Designing a minibinder against a DtxR-type helix-turn-helix protein

A tyrosine on a short loop between two strands was the landmark of this site. Around it lay a second tyrosine, a phenylalanine and several charged side chains. They belonged to the target, an HTH DtxR-type domain-containing protein from a marine sediment metagenome, and the binder was a helical protein of 74 residues. Every structure and every effect on binding described here was predicted by computation, not measured.

Target sequence, possibly one domain of the full protein: MEEDNKLSATLEDYLEAIKMLCDKKGFARVKEISKMLNVEMPSVNSAIKRLKKKGLILYEKYGYVELTSNGNIIARKIYNRHENIKVFFEKLLNIDSEIAEEDACKIEHSISEYTFNRVLSFLNFLNEYPEINKSIFDSFKLFLEIESKTENKE

Starting binder sequence: MSRLAFQYLLQIAEGFSSGKMSLEEANSELNDFKEDFEMFADDPDPEVEKAYDKLLKLLARGDKGAYAAIKAFQ

A model of the two together, with the target as the first chain:
Amino acid sequence: MEEDNKLSATLEDYLEAIKMLCDKKGFARVKEISKMLNVEMPSVNSAIKRLKKKGLILYEKYGYVELTSNGNIIARKIYNRHENIKVFFEKLLNIDSEIAEEDACKIEHSISEYTFNRVLSFLNFLNEYPEINKSIFDSFKLFLEIESKTENKE
Amino acid sequence: MSRLAFQYLLQIAEGFSSGKMSLEEANSELNDFKEDFEMFADDPDPEVEKAYDKLLKLLARGDKGAYAAIKAFQ
């Protein structure tokens, strides 16, 4: 029955933002969520009502929220998905950390569970073979440098 | 007493008392708390208001005993 309980990409972004703030200081402020996601306060309040109805957050007076146990479990899964996609971009595609962060945010909600599990398997494979991991990273970095010089000679 | 609101006040007091926050930073955070309090106060909490007033006075005189004083509200 997961389809009825599936979070929209927007609500996943809110839940992830709340987790990041809660990990820092134990709770999130509506104003901080608004700033982090660059959205207006009424939109934040709407998302918070929906997350509360789903049992994922607790709302207290003065615009302060924290994750429930279930909210923390789901937020951790969303965060883990984001981080592994970012690592894939950084380590395998040699993408700058800031760009990898932005692109992970864009794609993490669209990629199928099947494809994400294959990303995890590949990263686990590389972790088990650190010499292969280093060789791939270094060789691709060199290939990109050579490709750039070849383009300039044309 | 509203737990998260009091936790925020306690974190400000701790940051100032420990030296992790300057006086200017602590006053800025306390002003942010006041704005939240005024913006979202449908059902005010008198104990939180007392703790806020106490912390405001302590910061006004730079009292490094702020953490201990606010913690005593528990």
């Amino acid at each position: 029955m997961e389809e009825d309980n599936k979070l929209s990409a927007t609500l996943e972004d809110y839940l992830e933002a709340i987790k990041m703030l809660c990990d820092k200081k134990g709770f999130a402020r509506v104003k901080e969520i608004s700033k982090m996601l660059n959205v207006e306060m009424p939109s934040v309040n709407s998302a918070i009502k929906r997350l509360k109805k789903k049992g994922l957050i607790l709302y207290e007076k003065y615009g302060y929220v924290e994750l429930t146990s279930n909210g923390n479990i789901i937020a951790r899964k969303i965060y883990n998905r984001h981080e592994n996609i970012k690592v894939f971009f950084e380590k395998l595609l040699n993408i700058d950390s800031e760009i990898a962060e932005e692109d992970a945010c864009k794609i993490e909600h669209s990629i199928s569970e099947y494809t994400f599990n294959r990303v995890l398997s590949f990263l686990n494979f590389l972790n088990e073979y650190p010499e292969i991991n280093k060789s791939i990273f270094d060789s691709f970095k060199l290939f990109l440098e050579i490709e750039s010089k070849t383009e300039n000679k044309e | 007493m509203s737990r998260l609101a009091f936790q925020y006040l306690l974190q400000i007091a701790e940051g100032f008392s420990s030296g992790k926050m300057s006086l200017e930073e602590a006053n800025s955070e306390l002003n942010d708390f006041k704005e939240d309090f005024e913006m979202f106060a449908d059902d005010p909490d008198p104990e939180v208001e007392k703790a806020y007033d106490k912390l405001l006075k302590l910061l006004a005189r730079g009292d490094k005993g702020a953490y201990a004083a606010i913690k005593a509200f528990q």

In the starting model, the binder's Phe37, Phe40 and Ala41 gathered around that loop tyrosine, the target's Tyr62. Leu4 and Tyr8, on the binder's first helix, lay against the target's Phe27 and Tyr64. The binder's Arg3 formed a salt bridge with the target's Glu66, while its Glu35, Asp36 and Asp43 paired with the target's Lys31, Arg29 and Lys61, respectively. Each design was built on, and compared with, the best so far, called the current lead. All replacements were in the binder.

The first design put alanine in place of Ser2 and tyrosine in place of Phe33, and computed binding went down sharply. Ser2, just ahead of the first helix, had only grazed the target's Glu60, Lys61 and Tyr62, while Phe33, in the second helix, had rested against its Tyr64. The variant could not be placed reliably on the target, so neither the lost hydroxyl nor the added one could be blamed.

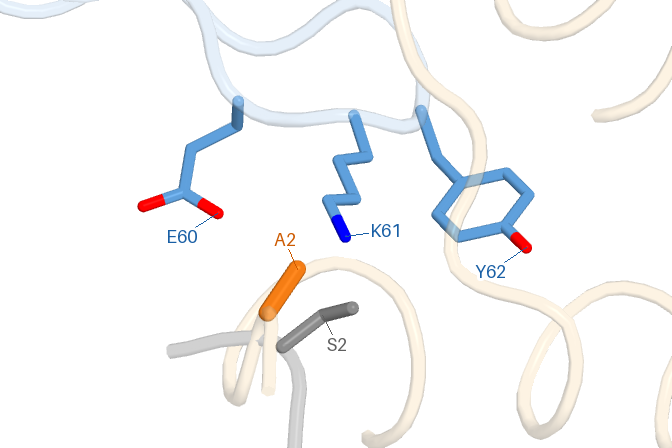
Alanine in place of Ser2 near the target's Glu60, Lys61 and Tyr62, with the old side chain gray, the new one orange and target residues blue. Dashes in these pictures mark polar contacts in a single prediction; the text counts only contacts that most of the models share.

Lysine in place of Gln7, together with isoleucine in place of Val48, was predicted to be advantageous. Gln7, in the first helix, had hydrogen-bonded to the backbone of the target's Lys25 and leaned on its Phe27, whereas lysine only brushed that region. In the third helix, isoleucine touched the target's Tyr62 as lightly as valine had. The contacts did not explain the gain, and neither replacement could be credited alone. Both were carried into the current lead.

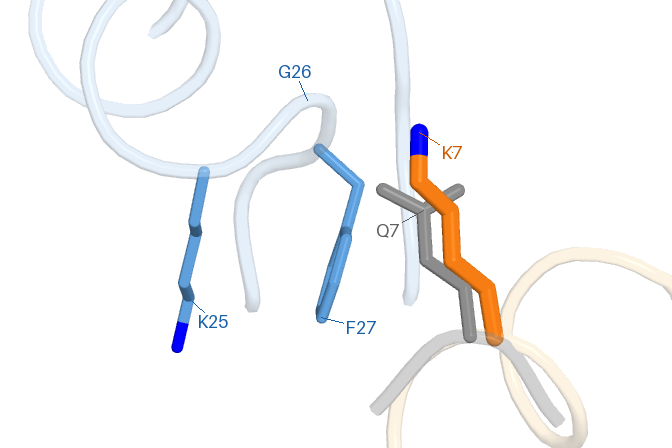
Lysine in place of Gln7, with the target's Lys25, Gly26 and Phe27.

Next came leucine in place of Lys7 and aspartate in place of Phe37, a pair predicted to be highly damaging. Lys7 had made little contact, but Phe37, in the second helix, had pressed against the target's Tyr62. No trustworthy arrangement of the new complex emerged. Trading an aromatic ring for a small charged group seemed the likelier cause, although this design could not separate the two replacements.

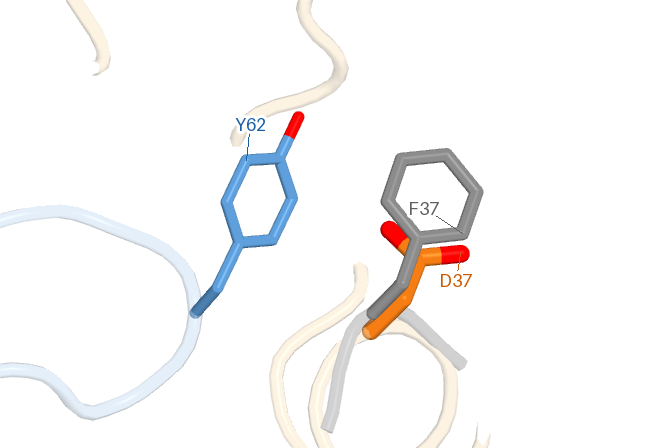
Aspartate in place of Phe37 beside the target's Tyr62, with the variant laid onto the earlier design's pose.

With glutamate in place of Asp32, computed binding went up. The aspartate, in the second helix, had scarcely reached the target's Arg29. Glutamate, longer by one methylene, formed salt bridges with both Arg29 and Lys31 of the target, and the binder's Ser2 and Asp43 settled against the target's Lys61. The extra reach may have helped in this setting, though the shifts elsewhere could also have contributed. Glu32 joined the current lead.

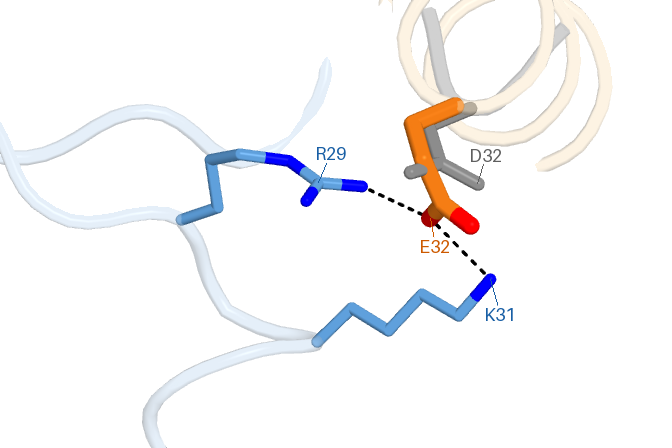
Glutamate in place of Asp32, with the target's Arg29 and Lys31.

The fifth design combined tryptophan in place of Phe37 with valine in place of Phe40, and was predicted to be deleterious. Tryptophan still lay against the target's Tyr62. Phe40, in the loop after the second helix, had spanned the target's Val30, Met41, Tyr62 and Gly63, but valine reached only Lys61 and Tyr62. The binder's Arg3 also lost a salt bridge that the current lead made with the target's Glu60. Reduced nonpolar coverage was a plausible cause, but the bulkier tryptophan could not be excluded.

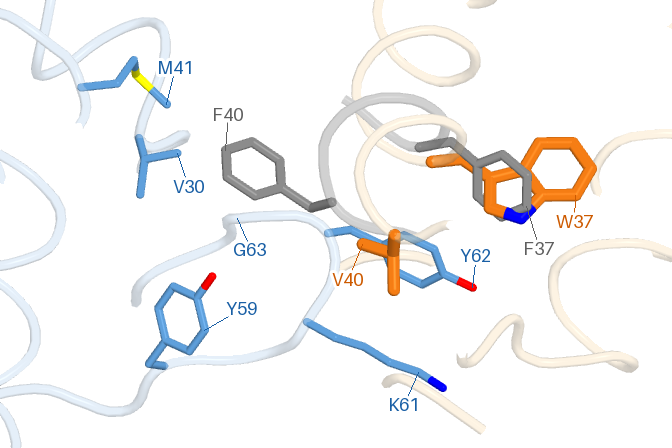
Valine in place of Phe40 and tryptophan in place of Phe37, with target residues including Val30, Met41, Lys61 and Tyr62.

Aspartate in place of Phe37, now on its own, sent computed binding steeply down. The ring's contact with the target's Tyr62 again gave way to a complex that could not be modelled with confidence, showing that this replacement was enough by itself to cause a large predicted loss. A carboxylate is costly to strip of water and offers a tyrosine ring little nonpolar surface, which probably made it a poor fit.

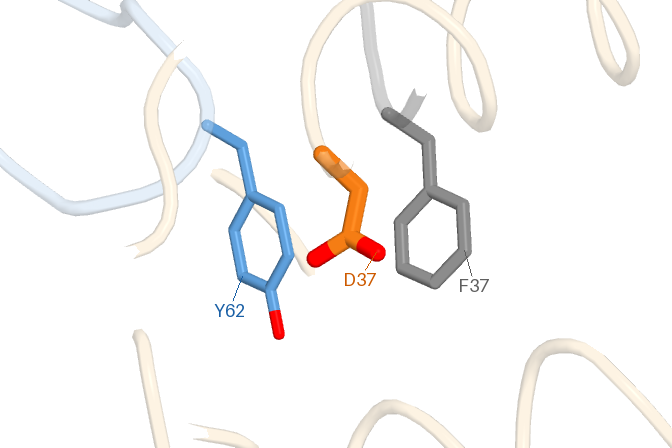
Aspartate in place of Phe37, with the target's Tyr62.

Methionine in place of Phe33 was predicted to be beneficial. It made less contact with the target's Tyr64 than the ring had, so direct packing did not account for the gain. Elsewhere, the binder's Ser2 gained a hydrogen bond to the target's Glu60, Ile48 closed onto the target's Tyr62, and a backbone hydrogen bond with the target's Lys61 passed from Asp43 to Pro44. The binder's Phe40 drew away from the target's Met41. The flexible methionine perhaps let the binder seat itself differently, and it became part of the current lead.

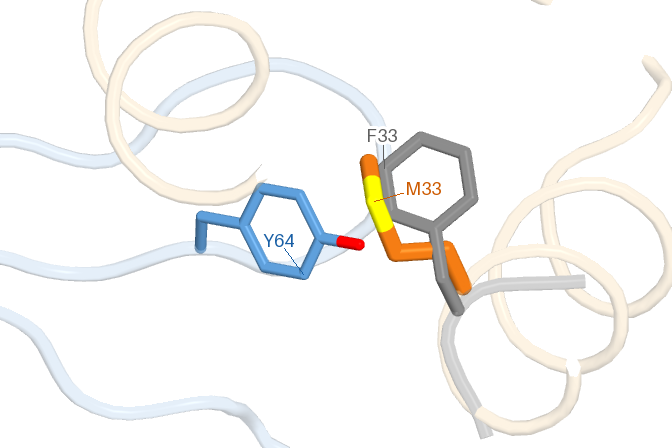
Methionine in place of Phe33, with the target's Tyr64.

The eighth design had aspartate in place of Pro44, which was predicted to be neutral. This loop position kept its backbone hydrogen bond with the target's Lys61, an interaction that evidently did not need proline. Next door, the binder's Asp43 exchanged its salt bridge with that lysine for packing and a hydrogen bond with the target's Tyr62. The current lead kept proline.

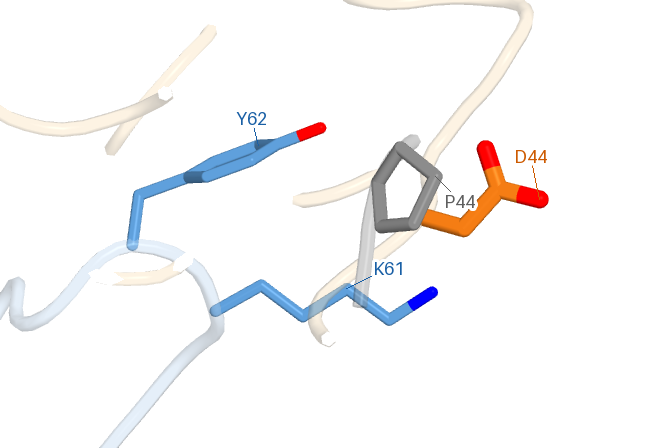
Aspartate in place of Pro44, with the target's Lys61 and Tyr62.

Computed binding went down markedly with phenylalanine in place of Arg3 and aspartate in place of Glu49. Arg3, at the start of the first helix, had formed salt bridges with the target's Glu60 and Glu66; phenylalanine retained only the backbone hydrogen bond to Glu60. In the third helix, the shorter aspartate lost the hydrogen bond that Glu49 had made to the target's Tyr62. Either loss could have mattered.

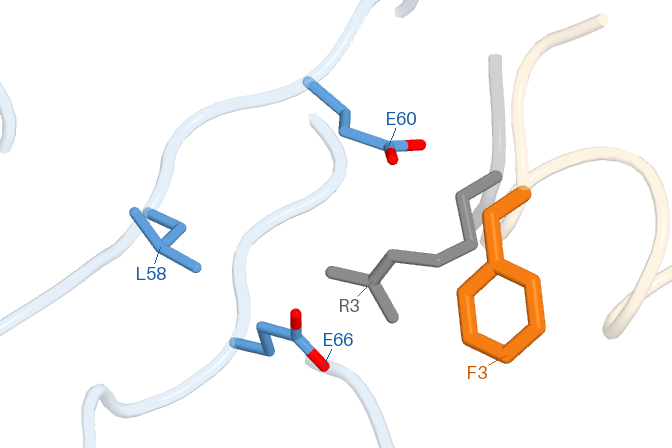
Phenylalanine in place of Arg3, with the target's Leu58, Glu60 and Glu66.

Glutamine in place of Glu35 was predicted to be tolerated. At this position in the second helix, a salt bridge with the target's Lys31 became a hydrogen bond. A polar partner apparently sufficed, perhaps because the binder's Glu32 already supplied a negative charge to that lysine. With no clear gain, the current lead stayed as it was.

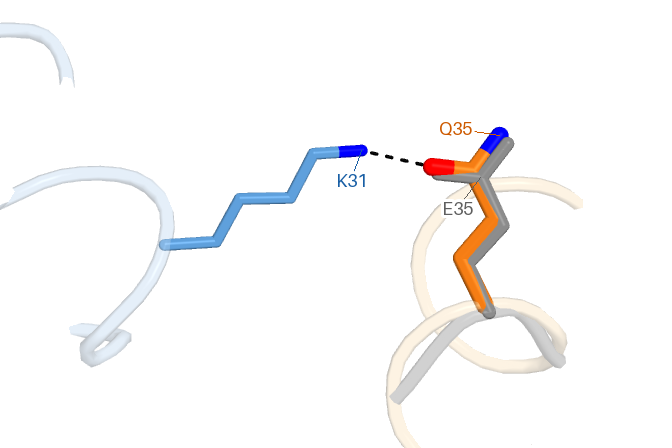
Glutamine in place of Glu35, with the target's Lys31.

Tryptophan in place of Phe40 left computed binding about where it had been. The larger ring covered the same target residues, Val30, Tyr62 and Gly63, and added a hydrogen bond to the target's Tyr59. There seemed to be room for either aromatic residue, but the extra bond brought no evident advantage, and phenylalanine stayed.

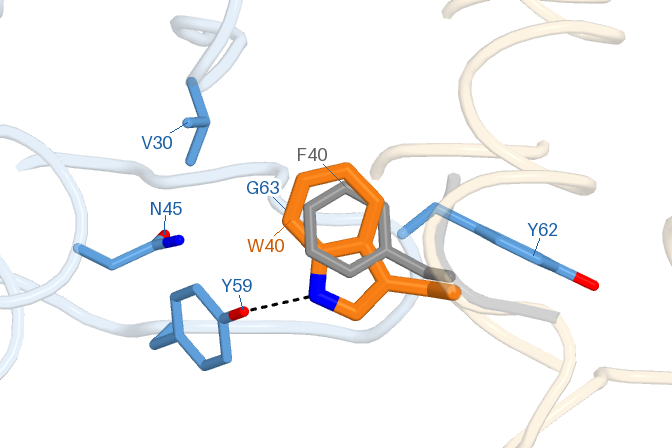
Tryptophan in place of Phe40, with target residues including Val30, Tyr59, Tyr62 and Gly63.

The twelfth design put aspartate back in place of Glu32, and the reversal was predicted to be neutral. Aspartate kept a backbone hydrogen bond with the target's Arg29 and lay against it, but lost the salt bridges to the target's Arg29 and Lys31. This qualified the earlier gain: with Met33 now next door, those bridges appeared dispensable, so the value of the longer side chain may have depended on its surroundings. The current lead retained glutamate.

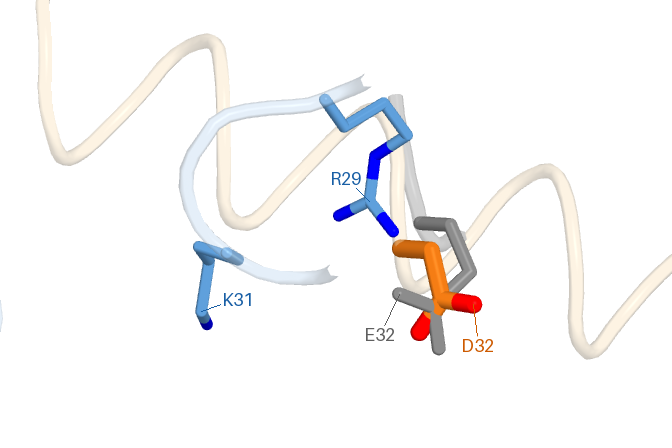
Aspartate in place of Glu32, with the target's Arg29 and Lys31.

Computed binding hardly moved with serine in place of Asp43. The aspartate had rested on the target's Lys61 and paired with its charge, while serine made only glancing contact. Salt bridges exposed to water often contribute little, which may have been true of this one in the binder's loop. Serine was not adopted.

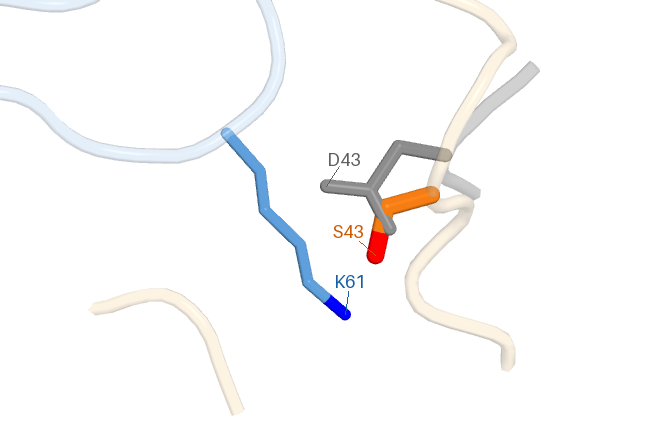
Serine in place of Asp43, with the target's Lys61.

Isoleucine in place of Leu4 was predicted to be tolerated. Like leucine, it nestled among the target's Phe27, Glu60, Tyr64, Val65 and Glu66 and made a backbone hydrogen bond to Glu60. The binder's Lys7 also picked up a salt bridge with the target's Glu66. The two aliphatic side chains, equal in size, appeared to fill this space comparably, and the current lead kept leucine.

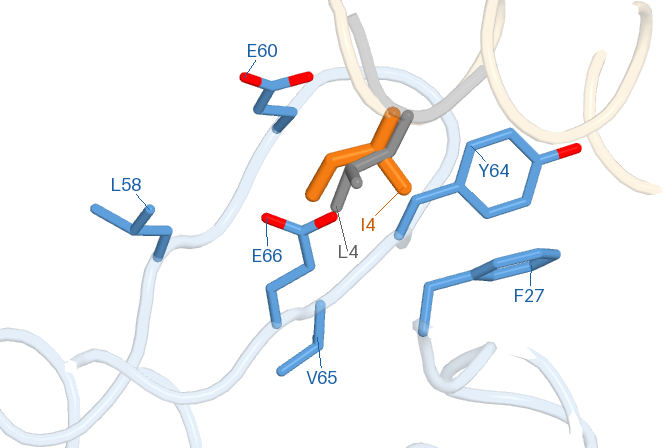
Isoleucine in place of Leu4, with target residues including Phe27, Glu60, Tyr64, Val65 and Glu66.

Lysine in place of Arg3, paired with glutamate in place of Tyr8, was predicted to be strongly deleterious. Despite its positive charge, lysine formed neither of arginine's salt bridges with the target's Glu60 and Glu66. Tyr8 had lain across the target's Phe27, Arg29 and Tyr64. Glutamate still touched both rings, hydrogen-bonded to Tyr64 and paired with Arg29, while the binder's Glu32 lost its bonds to that arginine and Ser2 its bond to the target's Glu60. The new polar contacts seemingly could not make up for the losses, though neither replacement was isolated.

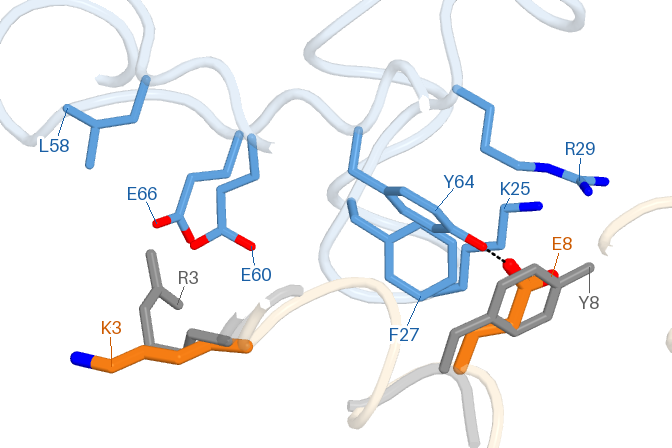
Glutamate in place of Tyr8 and lysine in place of Arg3, with target residues including Phe27, Arg29, Glu60, Tyr64 and Glu66.

The sixteenth design carried phenylalanine in place of Leu4 and isoleucine in place of Glu32, and computed binding went far down. Phenylalanine lost leucine's contacts with the target's Phe27 and Val65, and the neighbouring Arg3 lost its salt bridge to the target's Glu60. Isoleucine gave up all of glutamate's bonds to the target's Arg29 and Lys31. Since aspartate had managed without those salt bridges, a poorly fitting ring at position 4 was a reasonable suspect, but a nonpolar residue facing basic groups might also have been costly.

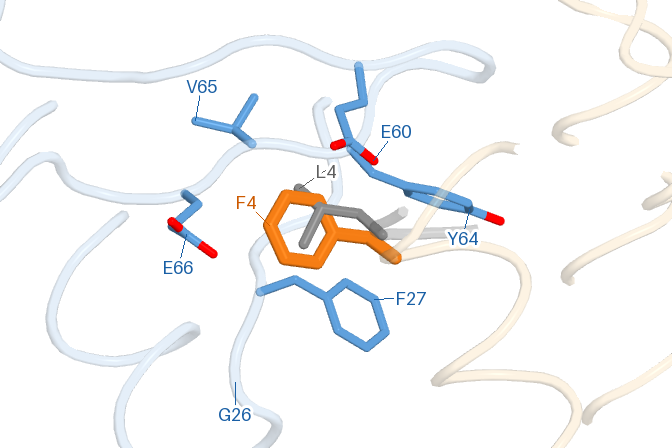
Phenylalanine in place of Leu4, with target residues including Phe27, Glu60, Tyr64, Val65 and Glu66.

Leucine in place of Phe37 was predicted to be neutral. It lay against the target's Tyr62 as the ring had. The backbone bond with the target's Lys61 moved from the binder's Pro44 back to Asp43, and Ser2 let go of the target's Glu60. Set beside the aspartate result, this suggested that the position needed nonpolar bulk, not necessarily a ring. Phenylalanine remained in the current lead.

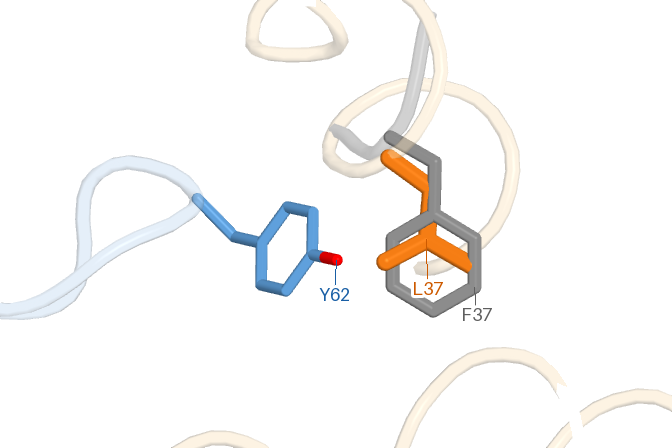
Leucine in place of Phe37, with the target's Tyr62.

With tyrosine in place of Lys7, computed binding was essentially unchanged. Lysine had only skimmed the target's Lys25 and Gly26, whereas tyrosine rested on its Phe27. That such different side chains fared alike suggested a permissive position at the rim of the interface. The current lead kept lysine.

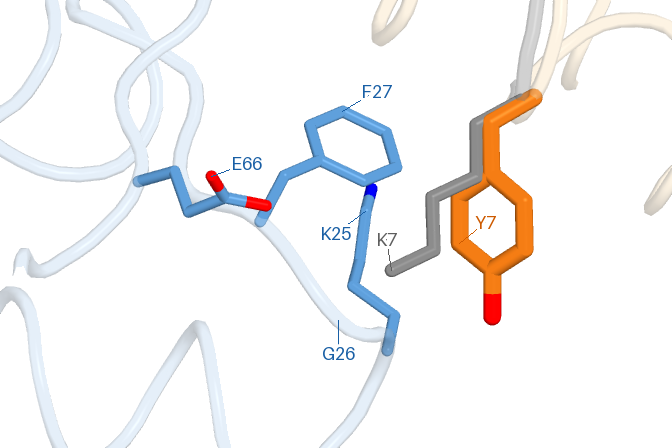
Tyrosine in place of Lys7, with the target's Lys25, Gly26, Phe27 and Glu66.

Phenylalanine in place of Met39 was predicted to be tolerated. At the end of the second helix, both side chains lay against the target's Met41, so either nonpolar group seemed adequate. The replacement was not carried forward.

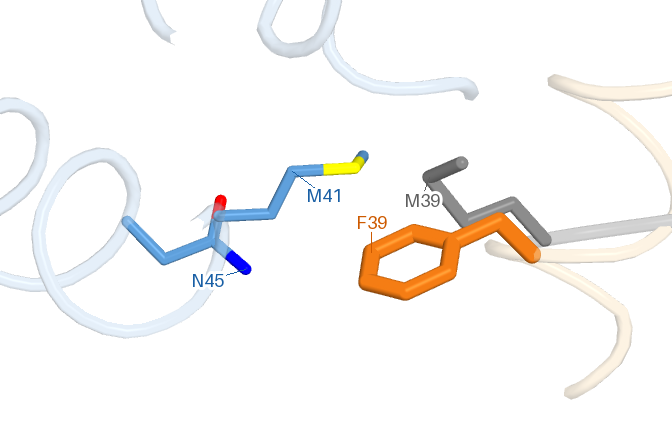
Phenylalanine in place of Met39, with the target's Met41 and Asn45.

The best design overall was therefore the seventh, which differed from the start by Lys7, Glu32, Met33 and Ile48. Its computed binding was far better than the starting design's, and its interface was modelled with confidence.

Final binder sequence: MSRLAFKYLLQIAEGFSSGKMSLEEANSELNEMKEDFEMFADDPDPEIEKAYDKLLKLLARGDKGAYAAIKAFQ

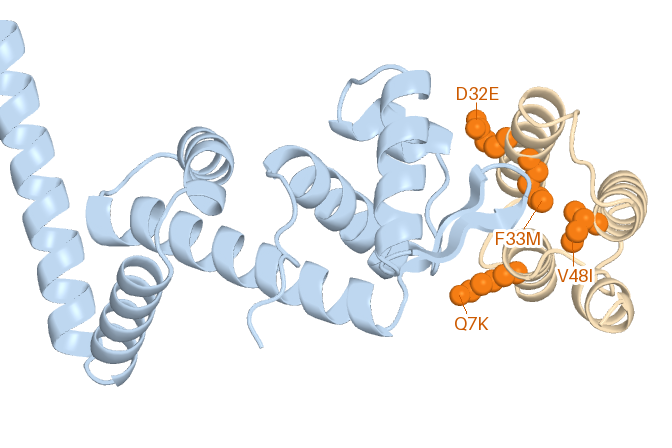
The final complex, with the target pale blue, the binder pale orange and the side chains that differ from the start as orange spheres.

Taken together, the predictions favored a binder that covered the target's aromatic residues with well-fitted side chains. The clearest case was binder position 37, against the target's Tyr62, where phenylalanine or leucine served and aspartate was to be avoided. Position 40 accepted either phenylalanine or tryptophan over the target's Val30, Tyr62 and Gly63. Near the target's Phe27 and Tyr64, the predictions favored leucine or isoleucine at position 4 and methionine over phenylalanine at 33, with tyrosine retained at 8.

Around this core, the favored designs kept Arg3 facing the target's Glu60 and Glu66, Glu49 bonded to its Tyr62, and acidic residues at 32 and 36 facing its Arg29, although Asp36 was never varied. Phenylalanine or lysine at 3, phenylalanine at 4, glutamate at 8, isoleucine at 32, tyrosine at 33, valine at 40 and aspartate at 49 were among the replacements seen only in pairs that lowered computed binding, so they called for caution without being individually implicated. Binder positions 7, 35, 39, 43 and 44 each accepted an alternative. The predictions favored preserving the nonpolar fit over simply adding hydrogen bonds or salt bridges at its edge.